The target is an anti-proliferative protein domain-containing protein from Caenorhabditis, possibly a single domain of it, and it poses a problem of mixed chemistry. Its strands and loops set hydrocarbon side chains beside acidic and basic ones, so a binder must cover oily surface while accommodating charges of both signs. The binder here is a nanobody. Every structure is generated by a model, and every effect on binding is a prediction from scoring those structures, with nothing measured.

Target sequence: MFLEVQETVRFLASFMYGRIPRSRVKAFCAHLSSLLSEAIDEKQTVERFDLIVFADGKSDEAIVQAARRAYVHLTELQECMNNGLIMEITDGRVRALTPFSAQIVFPKTANPMEFEKLRIH

Starting nanobody: QVQLVESGGGLVQAGGSLRLSCAASGYTDGIKSMGWFRQAPGKEREGVAAMYFRVNVALYADSVKGRFTISRDKGKNTVYLQMDSLKPEDTATYYCAAEYINEDGEEVRQWGQGTQVTVSS

Backbone model:
Amino acid sequence: MFLEVQETVRFLASFMYGRIPRSRVKAFCAHLSSLLSEAIDEKQTVERFDLIVFADGKSDEAIVQAARRAYVHLTELQECMNNGLIMEITDGRVRALTPFSAQIVFPKTANPMEFEKLRIH
Amino acid sequence: QVQLVESGGGLVQAGGSLRLSCAASGYTDGIKSMGWFRQAPGKEREGVAAMYFRVNVALYADSVKGRFTISRDKGKNTVYLQMDSLKPEDTATYYCAAEYINEDGEEVRQWGQGTQVTVSS
């Protein structure tokens, strides 16, 4: 899931530019890429990896450690992420979750109008 | 099949509070998330808040962050939406929604019948 990790990290970084010095954002990205790759690899054959980013008072250790290693204050990072995020990382797809919907992050050329199946009883 | 029953809607003054509840019944074993959408007349239905059961994490729409809180009864398939500091623009029909794995192993979304919330000036 190399591309999926890269696209996840790039998407998160997009909230940081303009608020956190560029050199620290780049360091955060490098550390997070490595930490995510290790976490996904340790789980092996994972169909879905959910990355919690300051959502509901929770954050994955990979986020916290990447910030620490890049000298990014956690409170500043949290402010960049506004309401928090859950990143759904699967083989061939990355989504940023919203209430009962998702923003497609990868593949970039995918039609953004694709939605989950709805069933009404 | 899952059935959803909402309650708690009504008429309230701006600045007031309401608490919605949604209970799931039937074949509930595969429920992955529960929460609310809302729809005002002439507008599209929008996601308001969702609780993701696998990670026990809530997500909120930007328009309700800090004012609405979703919670879940431990060990039950019931969620609550506490709505504080209500504004006239919160006026809408609120629909409970659940995403679940049905008996055929398919991922589907089920809707409740809706409950009206009206916020007066």

Numbering runs sequentially along each chain, without an antibody scheme. Replacements are always in the nanobody, and each candidate is built on and compared with the incumbent, the best design so far.

The first candidate has phenylalanine in place of Ser33 in CDR1, with threonine in place of Val57 and glutamine in place of Leu59 in CDR2. It scores below the starting design. Thr57 loses target Ile52, while Gln59 trades packing on target Leu97 for a hydrogen bond to its backbone. Polar groups seem a poor exchange for hydrocarbon here, and Phe33 only grazes the target.

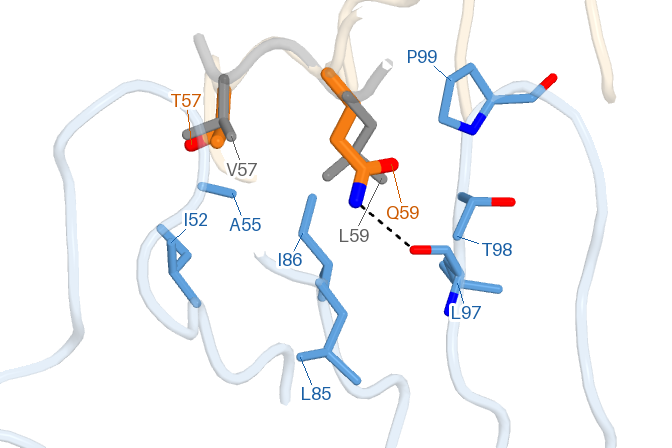
Glutamine in place of Leu59 and threonine in place of Val57 near target Ile52, Ile86 and Leu97, with old side chains gray, new ones orange and target residues blue. The close-ups each come from a single predicted structure, whose polar contacts are dashed; some don't hold up in repeat predictions, and the text doesn't count them.

Serine in place of Val57, lysine in place of Leu59 and, in CDR3, lysine in place of Arg109 are predicted to impair binding severely. No reliable pose emerges. Both CDR2 residues had rested on target Ile86, so lost hydrophobic cover is a plausible cause.

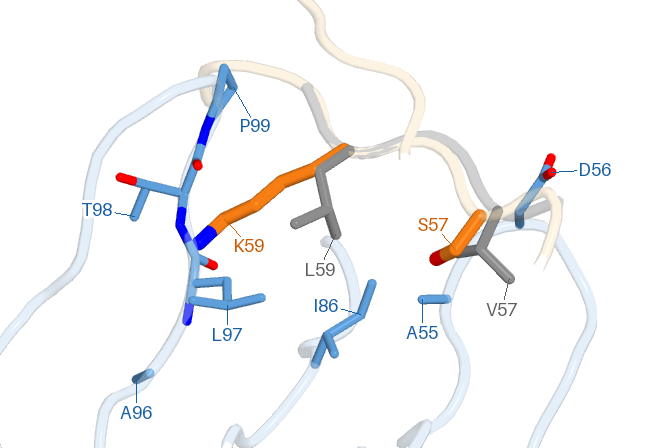
Lysine in place of Leu59 and serine in place of Val57, overlaid on the earlier pose near target Ala55, Ile86 and Leu97.

With histidine in place of Tyr52, threonine in place of Val55 and histidine in place of Asn56, the nanobody is predicted to bind better and becomes the incumbent. The pose shifts. His52 gives up tyrosine's hydrogen bonds to the target backbone but keeps Ile86 and Leu97 and bonds to Glu88, suggesting that imidazole suits this border between oil and charge. Thr55 retains target Asp50, His56 has no steady partner, and the binder's Glu99 gains a salt bridge to target Arg95. The credit cannot be divided.

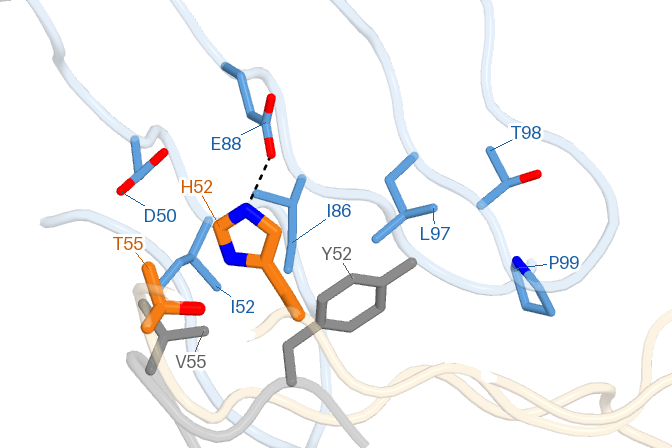
Histidine in place of Tyr52 and threonine in place of Val55 near target Asp50, Ile86, Glu88 and Leu97.

Asparagine in place of His52, aspartate in place of Val57 and histidine in place of Ala58 score far below the incumbent. The model cannot settle on a pose. Burying a carboxylate where valine met target Ile52, Ala55 and Ile86 would be costly, though any of the three may contribute.

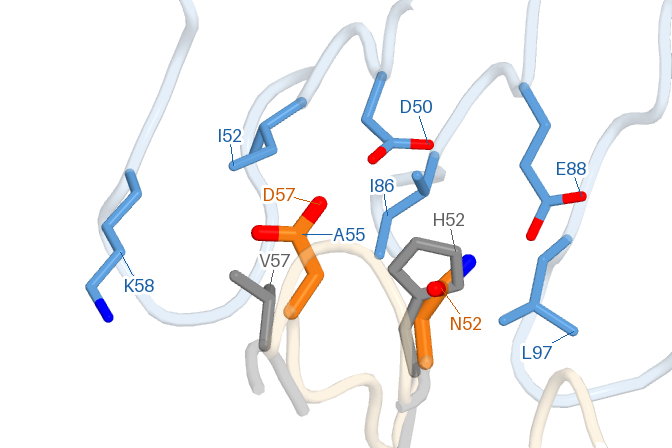
Aspartate in place of Val57 and asparagine in place of His52, overlaid on the earlier pose near target Ile52, Ile86 and Glu88.

In CDR1, asparagine in place of Lys32 and isoleucine in place of Ser33 are expected to help, and both are carried forward. Lysine's salt bridge to target Glu88 disappears, but so does a positive charge lying against target Arg95. Isoleucine offers target Leu97 more hydrocarbon than serine did. Either effect could account for the gain.

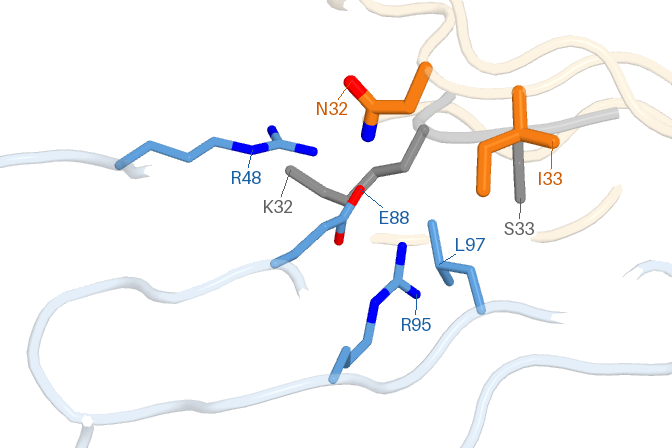
Isoleucine in place of Ser33 and asparagine in place of Lys32 near target Arg48, Glu88, Arg95 and Leu97.

A candidate bearing asparagine in place of His52, tyrosine in place of Ala58 and histidine in place of Leu59 is predicted to bind far worse. Its pose is uncertain. It alters both residues that shared target Ile86 and Leu97, probably weakening the cover over them.

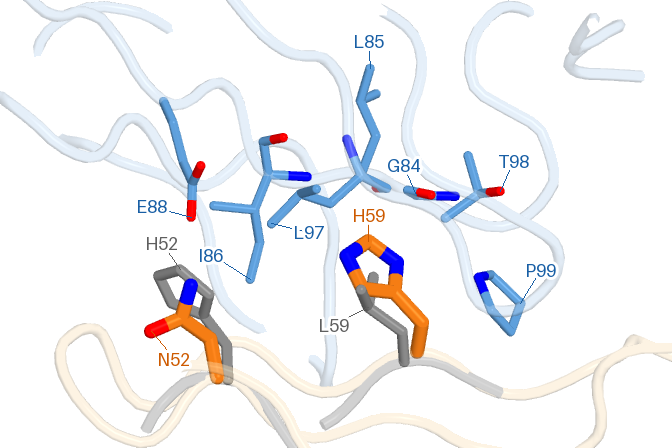
Histidine in place of Leu59 and asparagine in place of His52, overlaid on the earlier pose near target Ile86, Glu88 and Leu97.

Glycine in place of Ala58 and glycine in place of Glu103 score about level with the incumbent, which stays. Gly58 preserves the backbone hydrogen bond to target Asp56, so alanine's methyl appears dispensable. Position 103, in CDR3, has no lasting contact in either form.

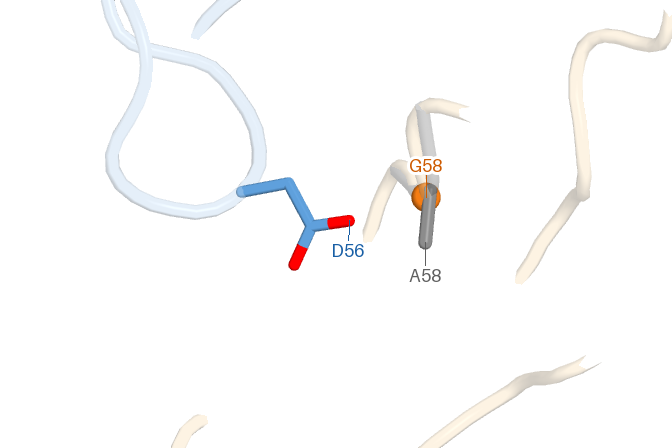
Glycine in place of Ala58 beside target Asp56.

Asparagine in place of Arg54, with tyrosine in place of Ala58, is expected to hurt greatly. The shorter, neutral Asn54 forfeits the salt bridge to target Asp50, which may outweigh any relief from repulsion by target Arg48. Tyr58 touches target Asp56 without the backbone bond, and the binder's Leu59 slips off target Ile86.

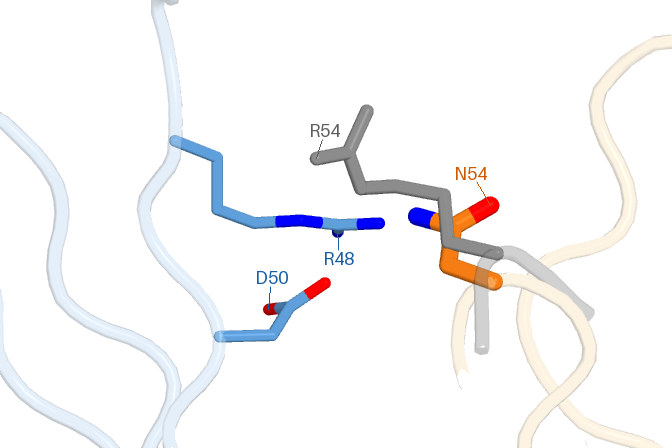
Asparagine in place of Arg54 near target Arg48 and Asp50.

Serine in place of Ala58 and proline in place of Leu59 score far below the incumbent. The pose moves, and the bond to target Asp56 is lost. Leucine had spanned target Leu85, Ile86, Leu97, Thr98 and Pro99, whereas the compact proline, which also constrains the backbone, reaches only Pro99.

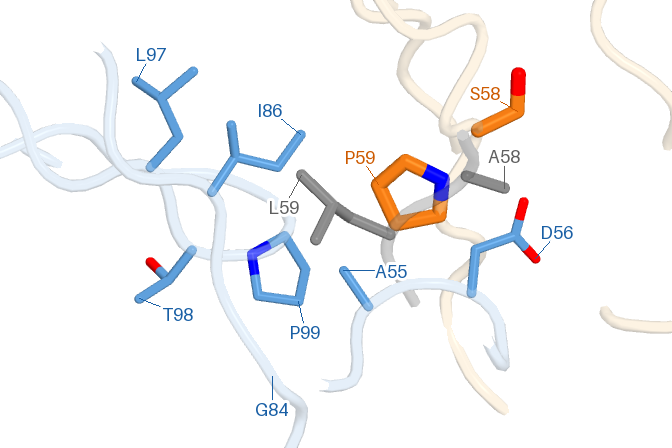
Proline in place of Leu59 and serine in place of Ala58 near target Asp56, Ile86 and Pro99.

Aspartate in place of Asn32 and aspartate in place of His56 are predicted to impair binding. Asp32 does form a salt bridge with target Arg48. The other new carboxylate lies near the target's own Asp56, where the binder's Ala58 loses its packing. Repulsion is possible, but so faint a contact leaves the explanation open.

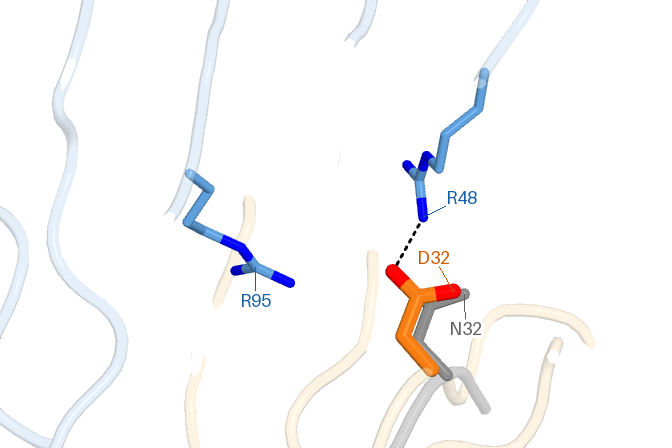
Aspartate in place of Asn32 near target Arg48 and Arg95.

Combining aspartate in place of Asn32, phenylalanine in place of Leu59 and tyrosine in place of Glu107 leaves predicted binding essentially unchanged, and none is kept. In a shifted pose, Phe59 covers target Ala55, Ile86 and Pro99. Asp32 pairs with target Arg48 and Arg95 but approaches Glu88, while Tyr107 exchanges salt bridges to target Arg93 and Arg95 for packing and a hydrogen bond. Gains and losses may cancel.

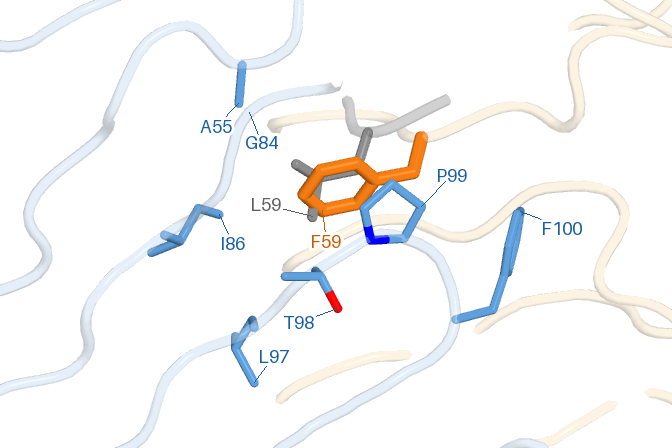
Phenylalanine in place of Leu59 near target Ala55, Ile86 and Pro99.

With isoleucine in place of Val57, tyrosine in place of Leu59 and tyrosine in place of Glu99, the candidate is predicted to bind worse. Ile57 keeps valine's partners, but Tyr59 leaves target Ile86, perhaps because its hydroxyl fits poorly. Tyr99 reaches target Phe100 at the expense of the Arg95 salt bridge, and the displaced pose loses hydrogen bonds to target Glu88 from His52 and to target Asp56 from Ala58.

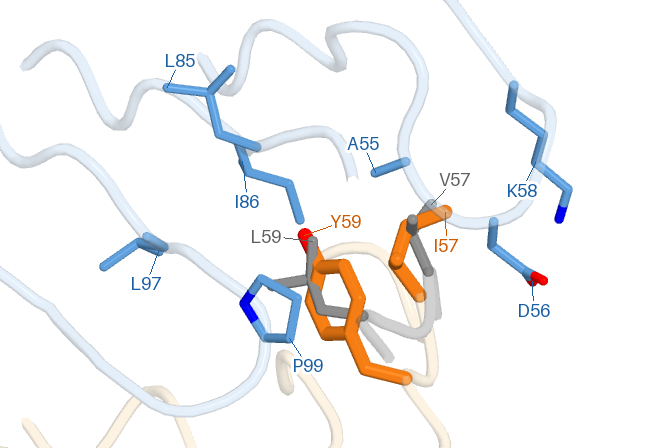
Tyrosine in place of Leu59 and isoleucine in place of Val57 near target Ala55, Ile86 and Pro99.

Valine in place of Thr55, tyrosine in place of Leu59 and isoleucine in place of Arg109 score far below the incumbent. Val55 adds contact with target Ile86, and Arg109 had little to lose. Suspicion falls on Tyr59, which again holds only target Ala55 and Pro99 as the pose shifts.

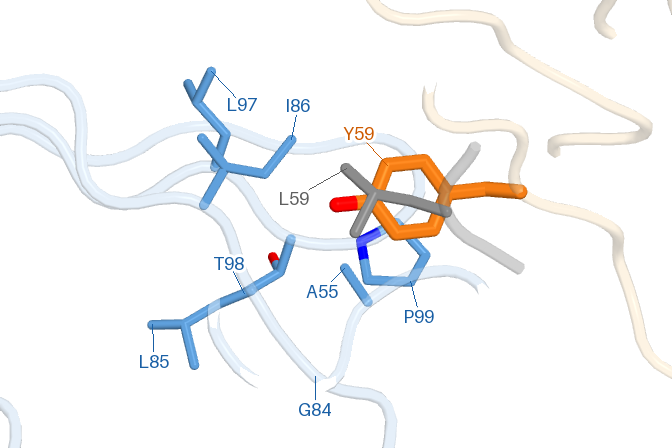
Tyrosine in place of Leu59 near target Ala55, Ile86 and Pro99.

Proline in place of Thr55 and glycine in place of Ala58 are expected to hurt badly. Pro55 reaches target Ile86, but His52 loses target Asp50 and Ile86, and Ile33 leaves target Leu97. Since Gly58 was tolerated earlier, distortion of CDR2 by proline is the likelier cause.

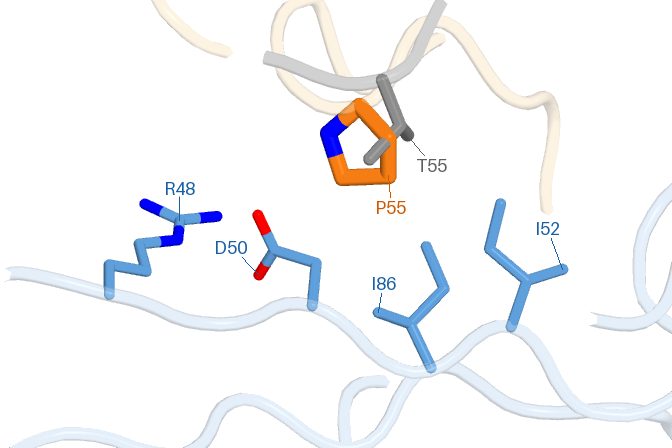
Proline in place of Thr55 near target Asp50, Ile52 and Ile86.

Proline in place of Thr55, now with threonine in place of Asn102 and alanine in place of Arg109, is predicted to impair binding sharply. The two CDR3 positions make little contact before or after. Pro55 keeps threonine's partners, yet neighbouring Arg54 loses its salt bridge to target Asp50, again suggesting a disturbed loop.

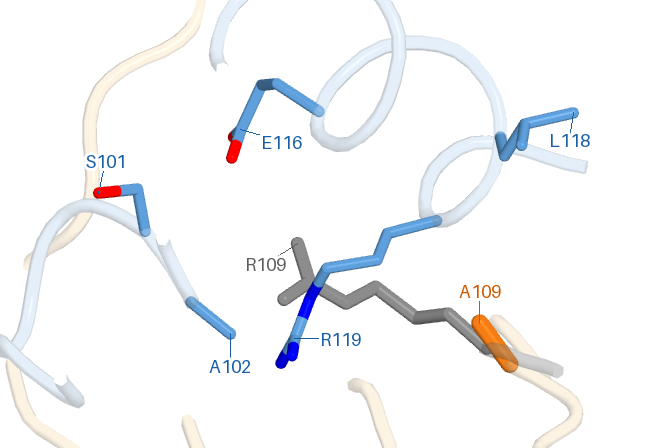
Alanine in place of Arg109 near target Ala102, Glu116, Leu118 and Arg119.

A candidate with tyrosine in place of Leu59, lysine in place of Glu99 and glutamine in place of Glu107 is predicted to bind far worse. No dependable pose is found. Both glutamates had paired with target Arg95, and Glu107 also with Arg93, so attraction probably gives way to repulsion, compounding the loss of leucine.

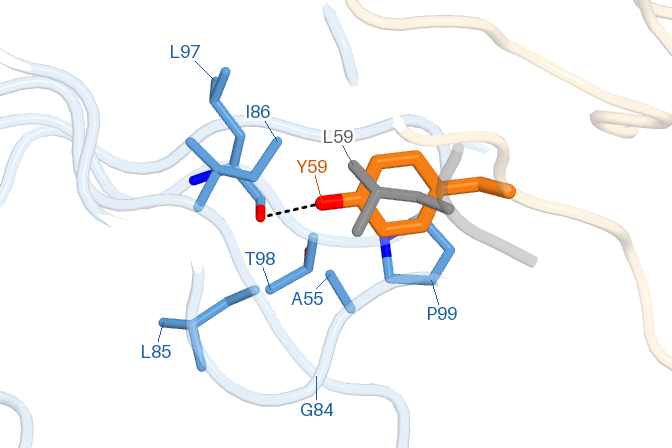
Tyrosine in place of Leu59 near target Ile86, Leu97 and Pro99.

Arginine in place of Leu59 and methionine in place of Glu99 score far below the incumbent. The pose changes, with Arg59 retaining only target Pro99 and Met99 trading the Arg95 salt bridge for contact with target Ala102. Each side chain seems mismatched, one charged against hydrocarbon and the other neutral beside a charge.

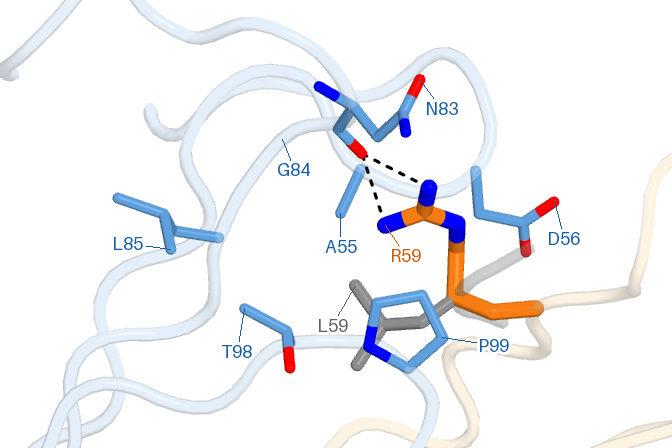
Arginine in place of Leu59 near target Ala55, Leu85 and Pro99.

Glycine in place of Ala58, phenylalanine in place of Leu59 and threonine in place of Ile101 are predicted to improve binding, making a new incumbent. Phe59 lies across target Ala55, Leu85, Ile86 and Pro99, and Gly58 keeps the bond to target Asp56. Arg54 gains a salt bridge to target Glu88, although Glu107 loses one to Arg95. Thr101 makes no steady contact. The nonpolar ring may fit well beside glycine, but no candidate isolates its effect.

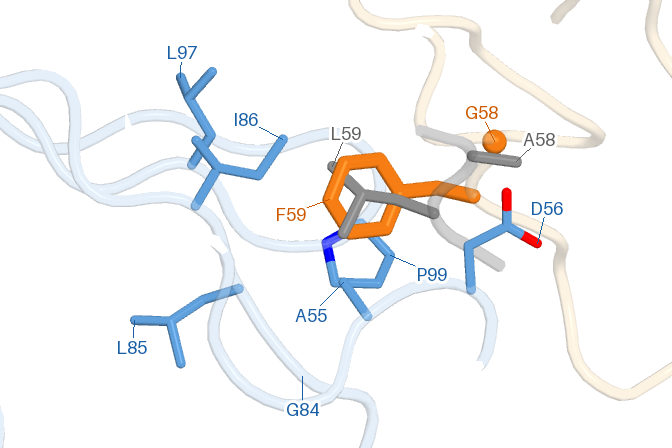
Phenylalanine in place of Leu59 and glycine in place of Ala58 near target Ala55, Asp56, Leu85, Ile86 and Pro99.

This design is the best overall, scoring far above the start with a confidently modelled interface. It carries Asn32, Ile33, His52, Thr55, His56, Gly58, Phe59 and Thr101.

Final nanobody: QVQLVESGGGLVQAGGSLRLSCAASGYTDGINIMGWFRQAPGKEREGVAAMHFRTHVGFYADSVKGRFTISRDKGKNTVYLQMDSLKPEDTATYYCAAEYTNEDGEEVRQWGQGTQVTVSS

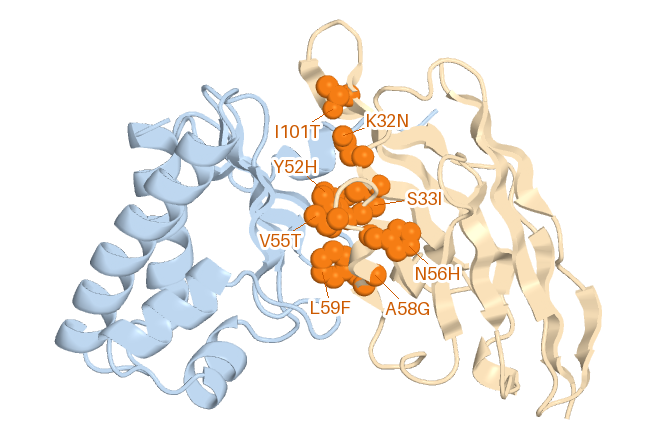
The final complex, with the target pale blue, the nanobody pale orange and side chains that differ from the start as orange spheres.

The predictions favor a hydrophobic core supplied mainly by CDR2: valine at 57 against target Ile52 and Ile86, and leucine or phenylalanine at 59 against Ile86 and Pro99. Ile33 covers target Leu97, while framework Phe37 and Trp111 meet target Phe100 and Ile120. Around this core they favor histidine at 52 for target Glu88, arginine at 54 for Asp50, glycine or alanine at 58 for the backbone bond to Asp56, and glutamates at 99 and 107 facing Arg95 and Arg93. With the caution that replacements were made in groups, they disfavor polar or charged side chains at 57 and 59, tyrosine at 59, proline at 55 or 59, bulk at 58 and loss of the acid at 99.